# Minibinder design against a DUF6916 domain

The target is a DUF6916 domain-containing protein from Rhodothermales.

Target sequence: MSTLSKREHFEGKEGMTLKVHLDEQTTAELTQIDYNDKSNEQVDGFSAVFEGPVDQAFDQDLHRVEHPDAGPGELFLVPVVGGDPQKRHYELTVANLKDKPPGGDTKGE

Starting binder: PSEEEFRQQLALLISKIEDPTPENLEEGRRHKEELWELTKNDPDYRFEANIYIAIFLRVAREAQQ

Backbone model:
């Protein structure tokens, strides 16, 4: 199982359906509704917003997911306040820190 | 949150990521919750907080496996 960290799996993919494993017997289907480039001098990253059913709430965590193009993986998903009470909203955060300028790779992300 | 308040709280979480003893992981979980509560309504601080919260959760899982 790998971390889904590539921009190409989410950029321009509004409407895509992500399956999230809430536990061993339960999955939720989330639909991507937004993508935001978050890169700056310290961070190479992005966020995406998903909507899901109001009756399948889950807490912030590293969730097992299945991406239609990239397959199984793991994503950090966080419930966020949305405007529509008939939907729940979740924010995906993916980032690599532009740390130690001399060639450092940030393993912890 | 103010910039100073955010950086102080973030530093507490980072210190537990860097030395993930069982005691530090327990404290890190509290710091993670506090950082989330501090930042959840500010999209820019929330983005940066989420980077480190995700790192902490990965570190915690690896240390317990």
């Amino acid at each position: 199982m790998s971390t889904l960290s590539k921009r190409e799996h989410f950029e321009g993919k509004e409407g895509m359906t992500l399956k999230v494993h809430l536990d061993e017997q339960t999955t939720a289907e989330l639909t991507q509704i937004d993508y935001n480039d978050k890169s700056n001098e310290q961070v190479d990253g992005f966020s995406a917003v998903f909507e899901g059913p109001v009756d399948q709430a889950f807490d912030q965590d590293l969730h097992r997911v299945e991406h239609p193009d990239a397959g199984p993986g793991e994503l950090f998903l966080v419930p966020v306040v949305g405007g529509d009470p008939q939907k729940r909203h979740y924010e995906l955060t993916v980032a690599n820190l532009k740390d130690k300028p001399p060639g450092g790779d940030t393993k912890g992300e | 949150p103010s910039e100073e308040e955010f950086r102080q709280q973030l530093a507490l979480l980072i210190s537990k990521i860097e030395d993930p003893t069982p005691e530090n992981l327990e404290e890190g979980r509290r710091h993670k919750e506090e950082l989330w509560e501090l930042t959840k309504n500010d999209p820019d601080y929330r983005f940066e907080a989420n980077i480190y919260i995700a790192i902490f959760l990965r570190v915690a899982r690896e240390a317990q496996q």

All structures and outcomes here are computed predictions, and none has been tested experimentally.

## Helix 3 and the target's strands

Step 1 makes the substitution N50->S in helix 3 of the binder, where the asparagine rests against target F76 and T93 and hydrogen bonds to T93. The variant is predicted to bind far worse, so the starting binder remains the working design. No reliable bound structure emerges. Serine is shorter and lacks the amide, but with no contacts to inspect, the cause is uncertain.

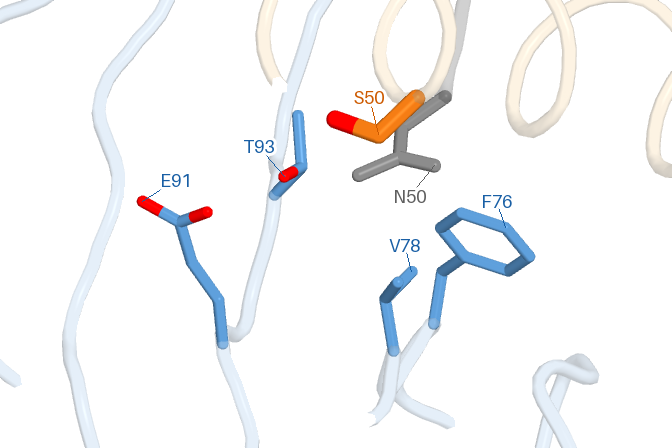
N50->S near target F76, V78, E91 and T93, with the old side chain in gray, the new one in orange and target residues in blue. In every panel, a dashed line is a polar contact in that particular model; the discussion ignores those that don't recur across predictions.

Step 2 tries A54->V one helical turn along, at an alanine that touches target F76. This is computed to be unfavorable and is dropped. The valine's contacts are unknown because the binder's placement becomes uncertain. Its two extra methyl groups may crowd the site, and branching at the beta carbon also suits a helix less well.

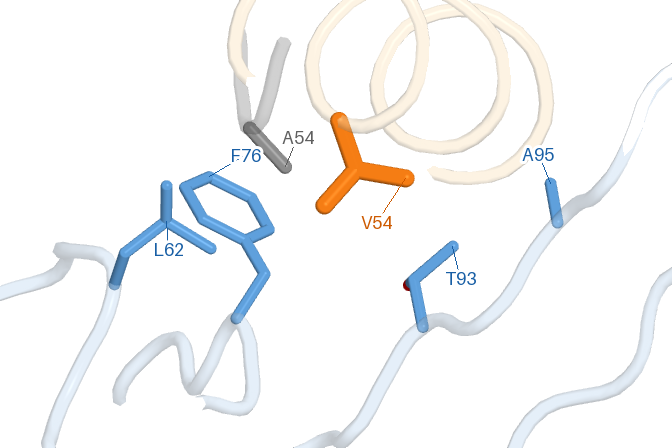
A54->V with target L62, F76, T93 and A95.

In step 3, N50->Q lengthens the binder side chain that lies on target F76 and hydrogen bonds to T93. Predicted binding is much worse, and the asparagine stays. The complex cannot be modelled with confidence. Glutamine keeps the amide but carries it one carbon farther out, so space against the target's strands may be limited.

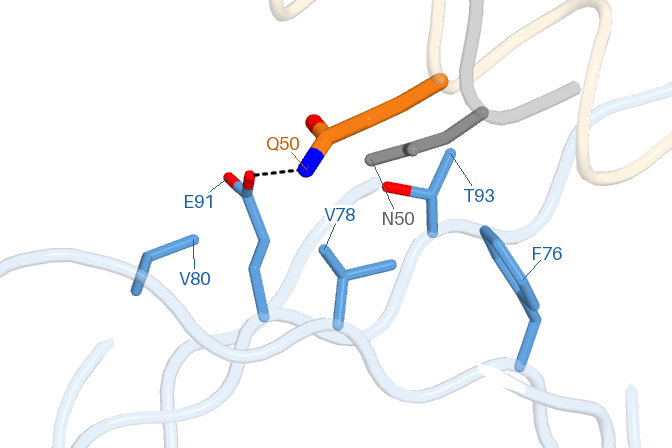
N50->Q with target F76, V78, V80, E91 and T93.

Step 4 combines I53->E and L57->M. Both original residues lean on target F76, and the leucine also reaches target L62. The pair is predicted to bind worse and is set aside, with no dependable binding arrangement. A carboxylate is a poor partner for a phenyl ring, and methionine is more flexible than leucine, so either could contribute.

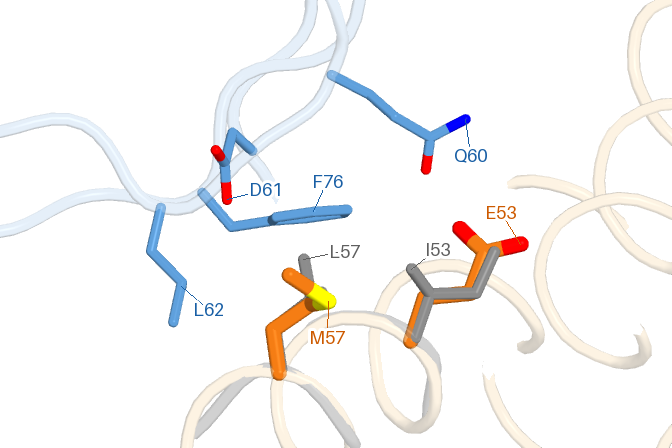
L57->M and I53->E, laid onto the earlier design's pose, with target Q60, D61, L62 and F76.

Step 5 reverses a charge with R61->E. The binder's arginine lies against target L62 and forms a salt bridge with target E74. The reversal is computed to be unfavorable, so the arginine is retained. Where the variant would sit is unclear, but replacing an attractive pair with two neighboring acids is a plausible cause.

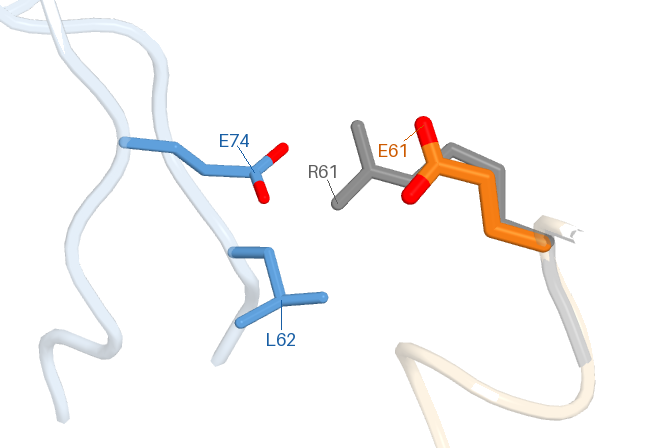
R61->E, laid onto the earlier design's pose, with target L62 and E74.

Step 6, F47->M, replaces a binder ring that spreads across target K38, V43, G45 and T93. The methionine version is predicted to bind worse and is not kept. It yields no trustworthy complex. Glycine has no side chain, so the surface over target G45 probably suits a broad, flat ring better than a narrow, flexible chain.

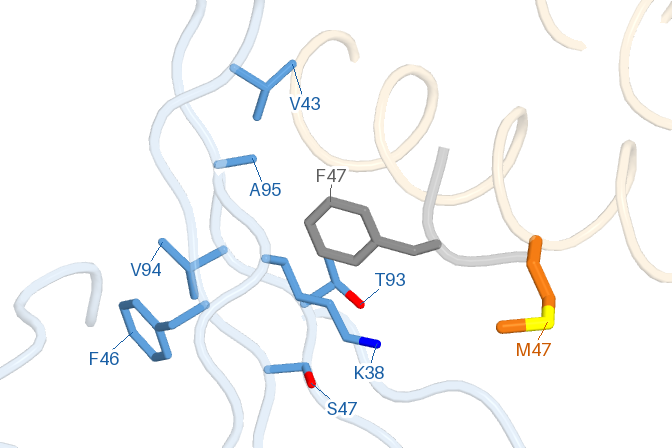
F47->M with target K38, V43, F46, S47, T93, V94 and A95.

Step 7 is A49->G, at a helix 3 position with no consistent contact with the target. The variant is predicted to bind better and becomes the working design. The glycine makes no lasting contact either, so the interface does not explain the gain. Glycine usually destabilizes a helix, but removing the methyl group might let helix 3 settle differently within the binder.

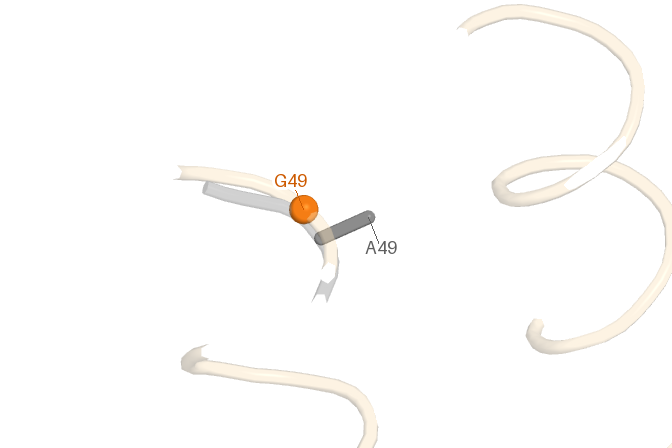
A49->G, with no target residue close enough to be drawn.

## The rim around target K38, Q60 and E91

Step 8 neutralizes a binder charge with D44->Q, where the aspartate forms a salt bridge with K38 in a target loop. The substitution is computed to be strongly unfavorable and is discarded. No well-defined complex results. Glutamine can hydrogen bond but offers the lysine no opposite charge, which suggests that the ion pair helps position this end of helix 3.

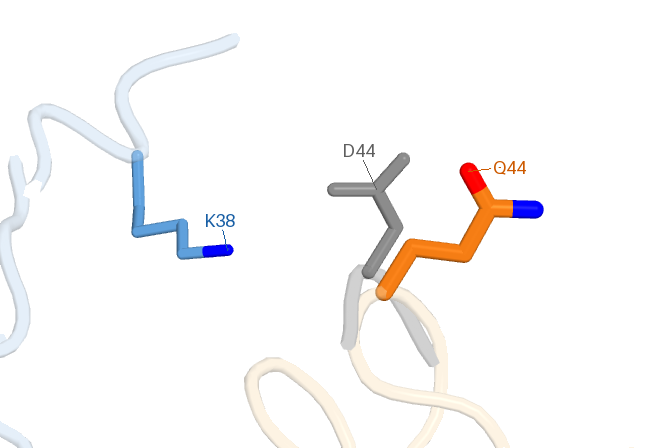
D44->Q with target K38.

Step 9 moves to binder helix 2 with W36->R, replacing a tryptophan that covers target V78. The design is predicted to bind worse, and the tryptophan stays. The arginine forms a salt bridge with target D59 and lies against target Q60, leaving V78 behind. An ion pair near solvent probably repays less than covering a nonpolar side chain with a large ring.

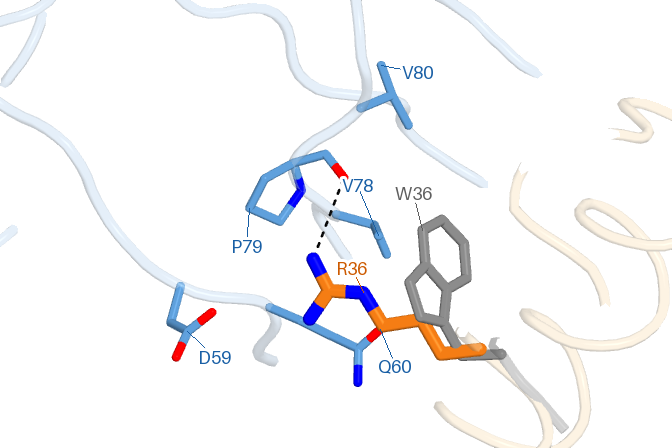
W36->R with target D59, Q60, V78, P79 and V80.

Step 10 pairs R46->K with Y52->L. The binder's arginine makes a salt bridge with target E91, and its tyrosine contacts target L97. Together the substitutions are computed to be highly unfavorable, and neither is carried forward. The variant has no convincing placement on the target. Lysine keeps the charge but loses the broad guanidinium group, while leucine gives up an aromatic ring, and the two effects cannot be separated here.

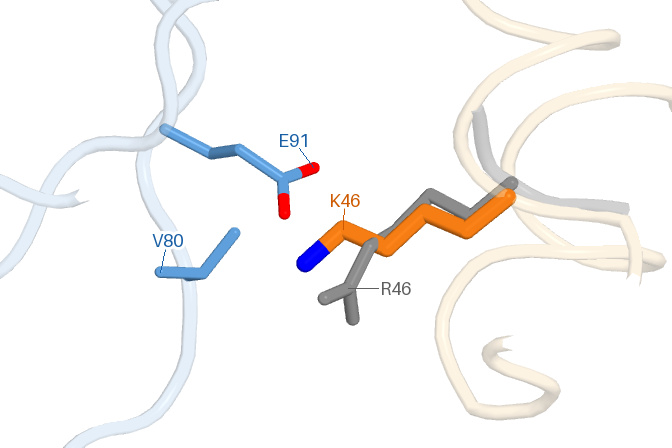
R46->K, laid onto the earlier design's pose, with target V80 and E91.

Step 11 introduces K32->R in helix 2 and I55->M in helix 3. The lysine only grazes target Q60, and the isoleucine just brushes target P102. This combination is predicted to bind better, and both substitutions join G49 in the working design. Binder R32 now hydrogen bonds to target Q60, while M55 has no persistent contact with the target. Arginine's reach and multiple donors could explain the gain, but the methionine may also help through packing inside the binder.

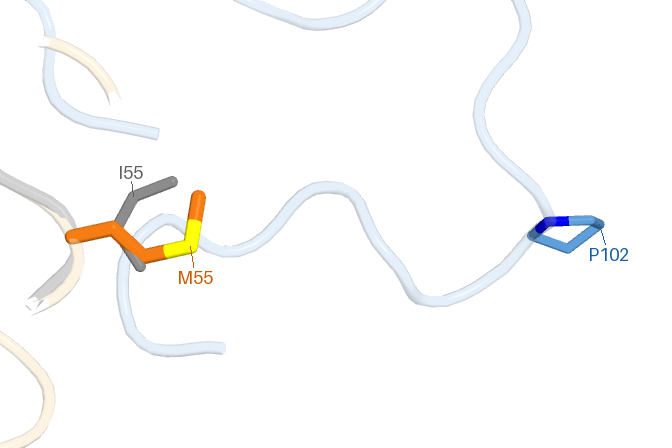
I55->M with target P102.

## The strand face around target T93

Step 12 tests I51->Y, at a binder isoleucine that sits on target V43 and A95. Binding is predicted to be far worse, so the working design is unchanged. The tyrosine keeps A95 and reaches target L97 but loses V43. Elsewhere, binder R61 gains a hydrogen bond to the backbone of target L62. The ring is probably too long for the space that isoleucine fills, and the new contacts do not appear to compensate.

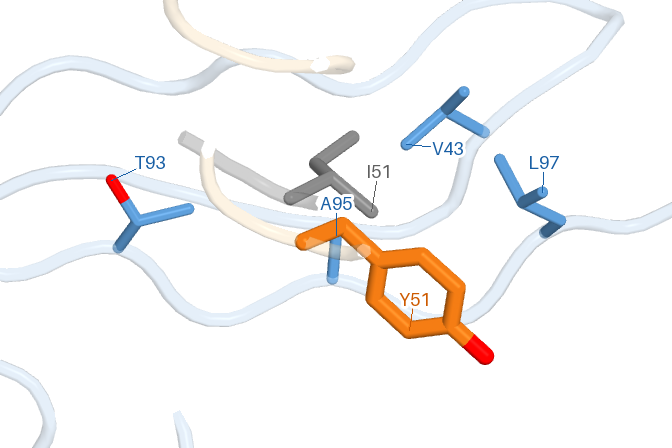
I51->Y with target V43, T93, A95 and L97.

Step 13 is R46->H. In the working design, this arginine lies along target V80 as well as pairing with target E91. Histidine is computed to be unfavorable and is not adopted. It hydrogen bonds to E91, but the salt bridge and the V80 contact disappear. Binder D44 also loses its salt bridge with target K38, and binder F47 leaves target V43, although binder R61 gains the backbone hydrogen bond to target L62. A shorter, mostly neutral side chain seems to hold this end of the helix less well.

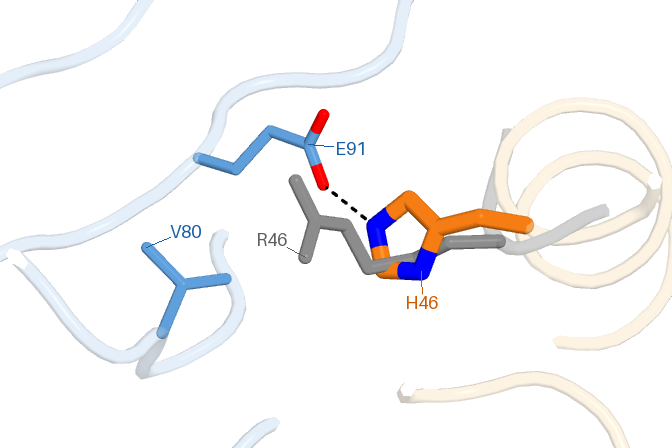
R46->H with target V80 and E91.

Step 14 makes F47->R and R58->H together. The binder's phenylalanine now touches target K38, V43, G45, F46 and T93, and its R58 rests on target L62 and K107. The variant is predicted to bind much worse and is dropped, with its position on the target unresolved. Placing a positive charge on a partly nonpolar patch beside target K38 is a likely cost, in keeping with the preference for phenylalanine in step 6. The histidine's share is unknown.

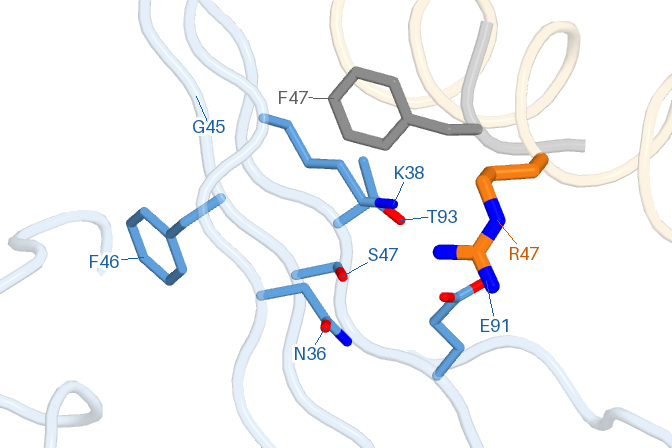
F47->R with target N36, K38, G45, F46, S47, E91 and T93.

Step 15 combines N50->V with L57->S. The asparagine still contacts target F76 and hydrogen bonds to T93, while the leucine spans target D61, L62 and F76. The computed effect is very unfavorable, and both original residues stay. Valine touches F76 and T93 without the hydrogen bond, and serine retains only F76. Three other contacts vanish: binder R32 with target Q60, binder D44 with target K38, and binder F47 with target F46. Uncovering L62 or crowding the helix with a branched valine could each loosen the whole interface.

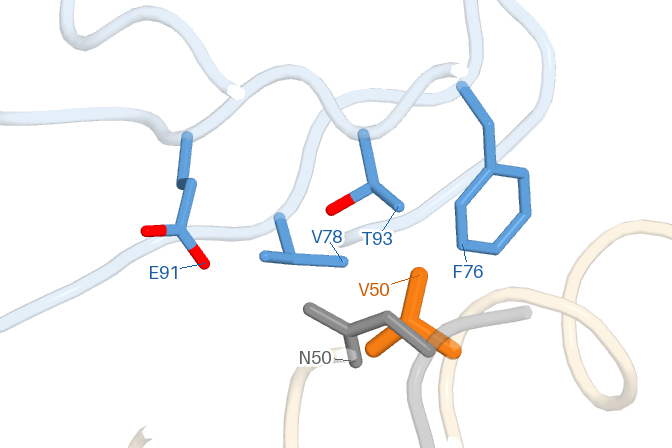
N50->V with target F76, V78, E91 and T93.

Step 16 applies N50->S, the substitution from step 1, to a working design that carries R32, G49 and M55. The asparagine again lies on target F76 and T93 and hydrogen bonds to the threonine. Here the variant is predicted to bind better, and it becomes the working design. Serine keeps both packing contacts without the hydrogen bond, so that bond appears dispensable in this setting. The contacts do not explain the reversal from step 1. The adjacent G49 may let a smaller side chain sit closer, but no variant separates its influence from that of R32 and M55.

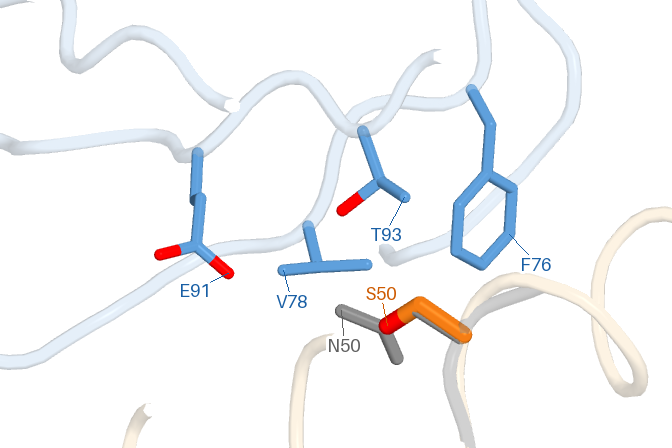
N50->S with target F76, V78, E91 and T93.

## What the target wants from a binder

The best design overall carries K32->R, A49->G, N50->S and I55->M. It is predicted to bind far better than the starting binder, with a confidently modelled interface.

Final binder: PSEEEFRQQLALLISKIEDPTPENLEEGRRHREELWELTKNDPDYRFEGSIYIAMFLRVAREAQQ

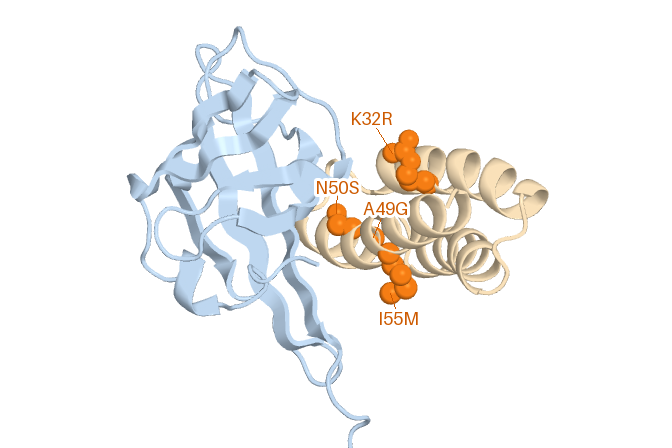
The whole final complex, with the target in pale blue, the binder in pale orange and the side chains that differ from the start as orange spheres.

The predictions favor a helix laid across the target's strands, with side chains sized closely to that surface. Binder position 47 wants a flat ring over target G45, and position 51 a compact aliphatic group on target V43 and A95. Around target F76, the favored set is binder I53, a small A54 and L57, which also covers target L62 alongside binder R58. Positions 53, 57 and 58 were changed only in paired substitutions, so their individual needs are less certain. Position 50 prefers a small polar residue, with serine favored only alongside R32, G49 and M55. From helix 2, W36 covers target V78.

At the rim, the predictions favor complementary charges: binder D44 with target K38, binder R46 with target E91, and binder R61 with target E74. Binder R32 adds a hydrogen bond to target Q60. They disfavor removing or reversing the paired charges, putting charged groups in place of nonpolar contacts, and enlarging positions 50, 51 or 54. They also suggest that a new hydrogen bond or salt bridge may not make up for lost packing, and that a substitution should be judged in the sequence that will carry it.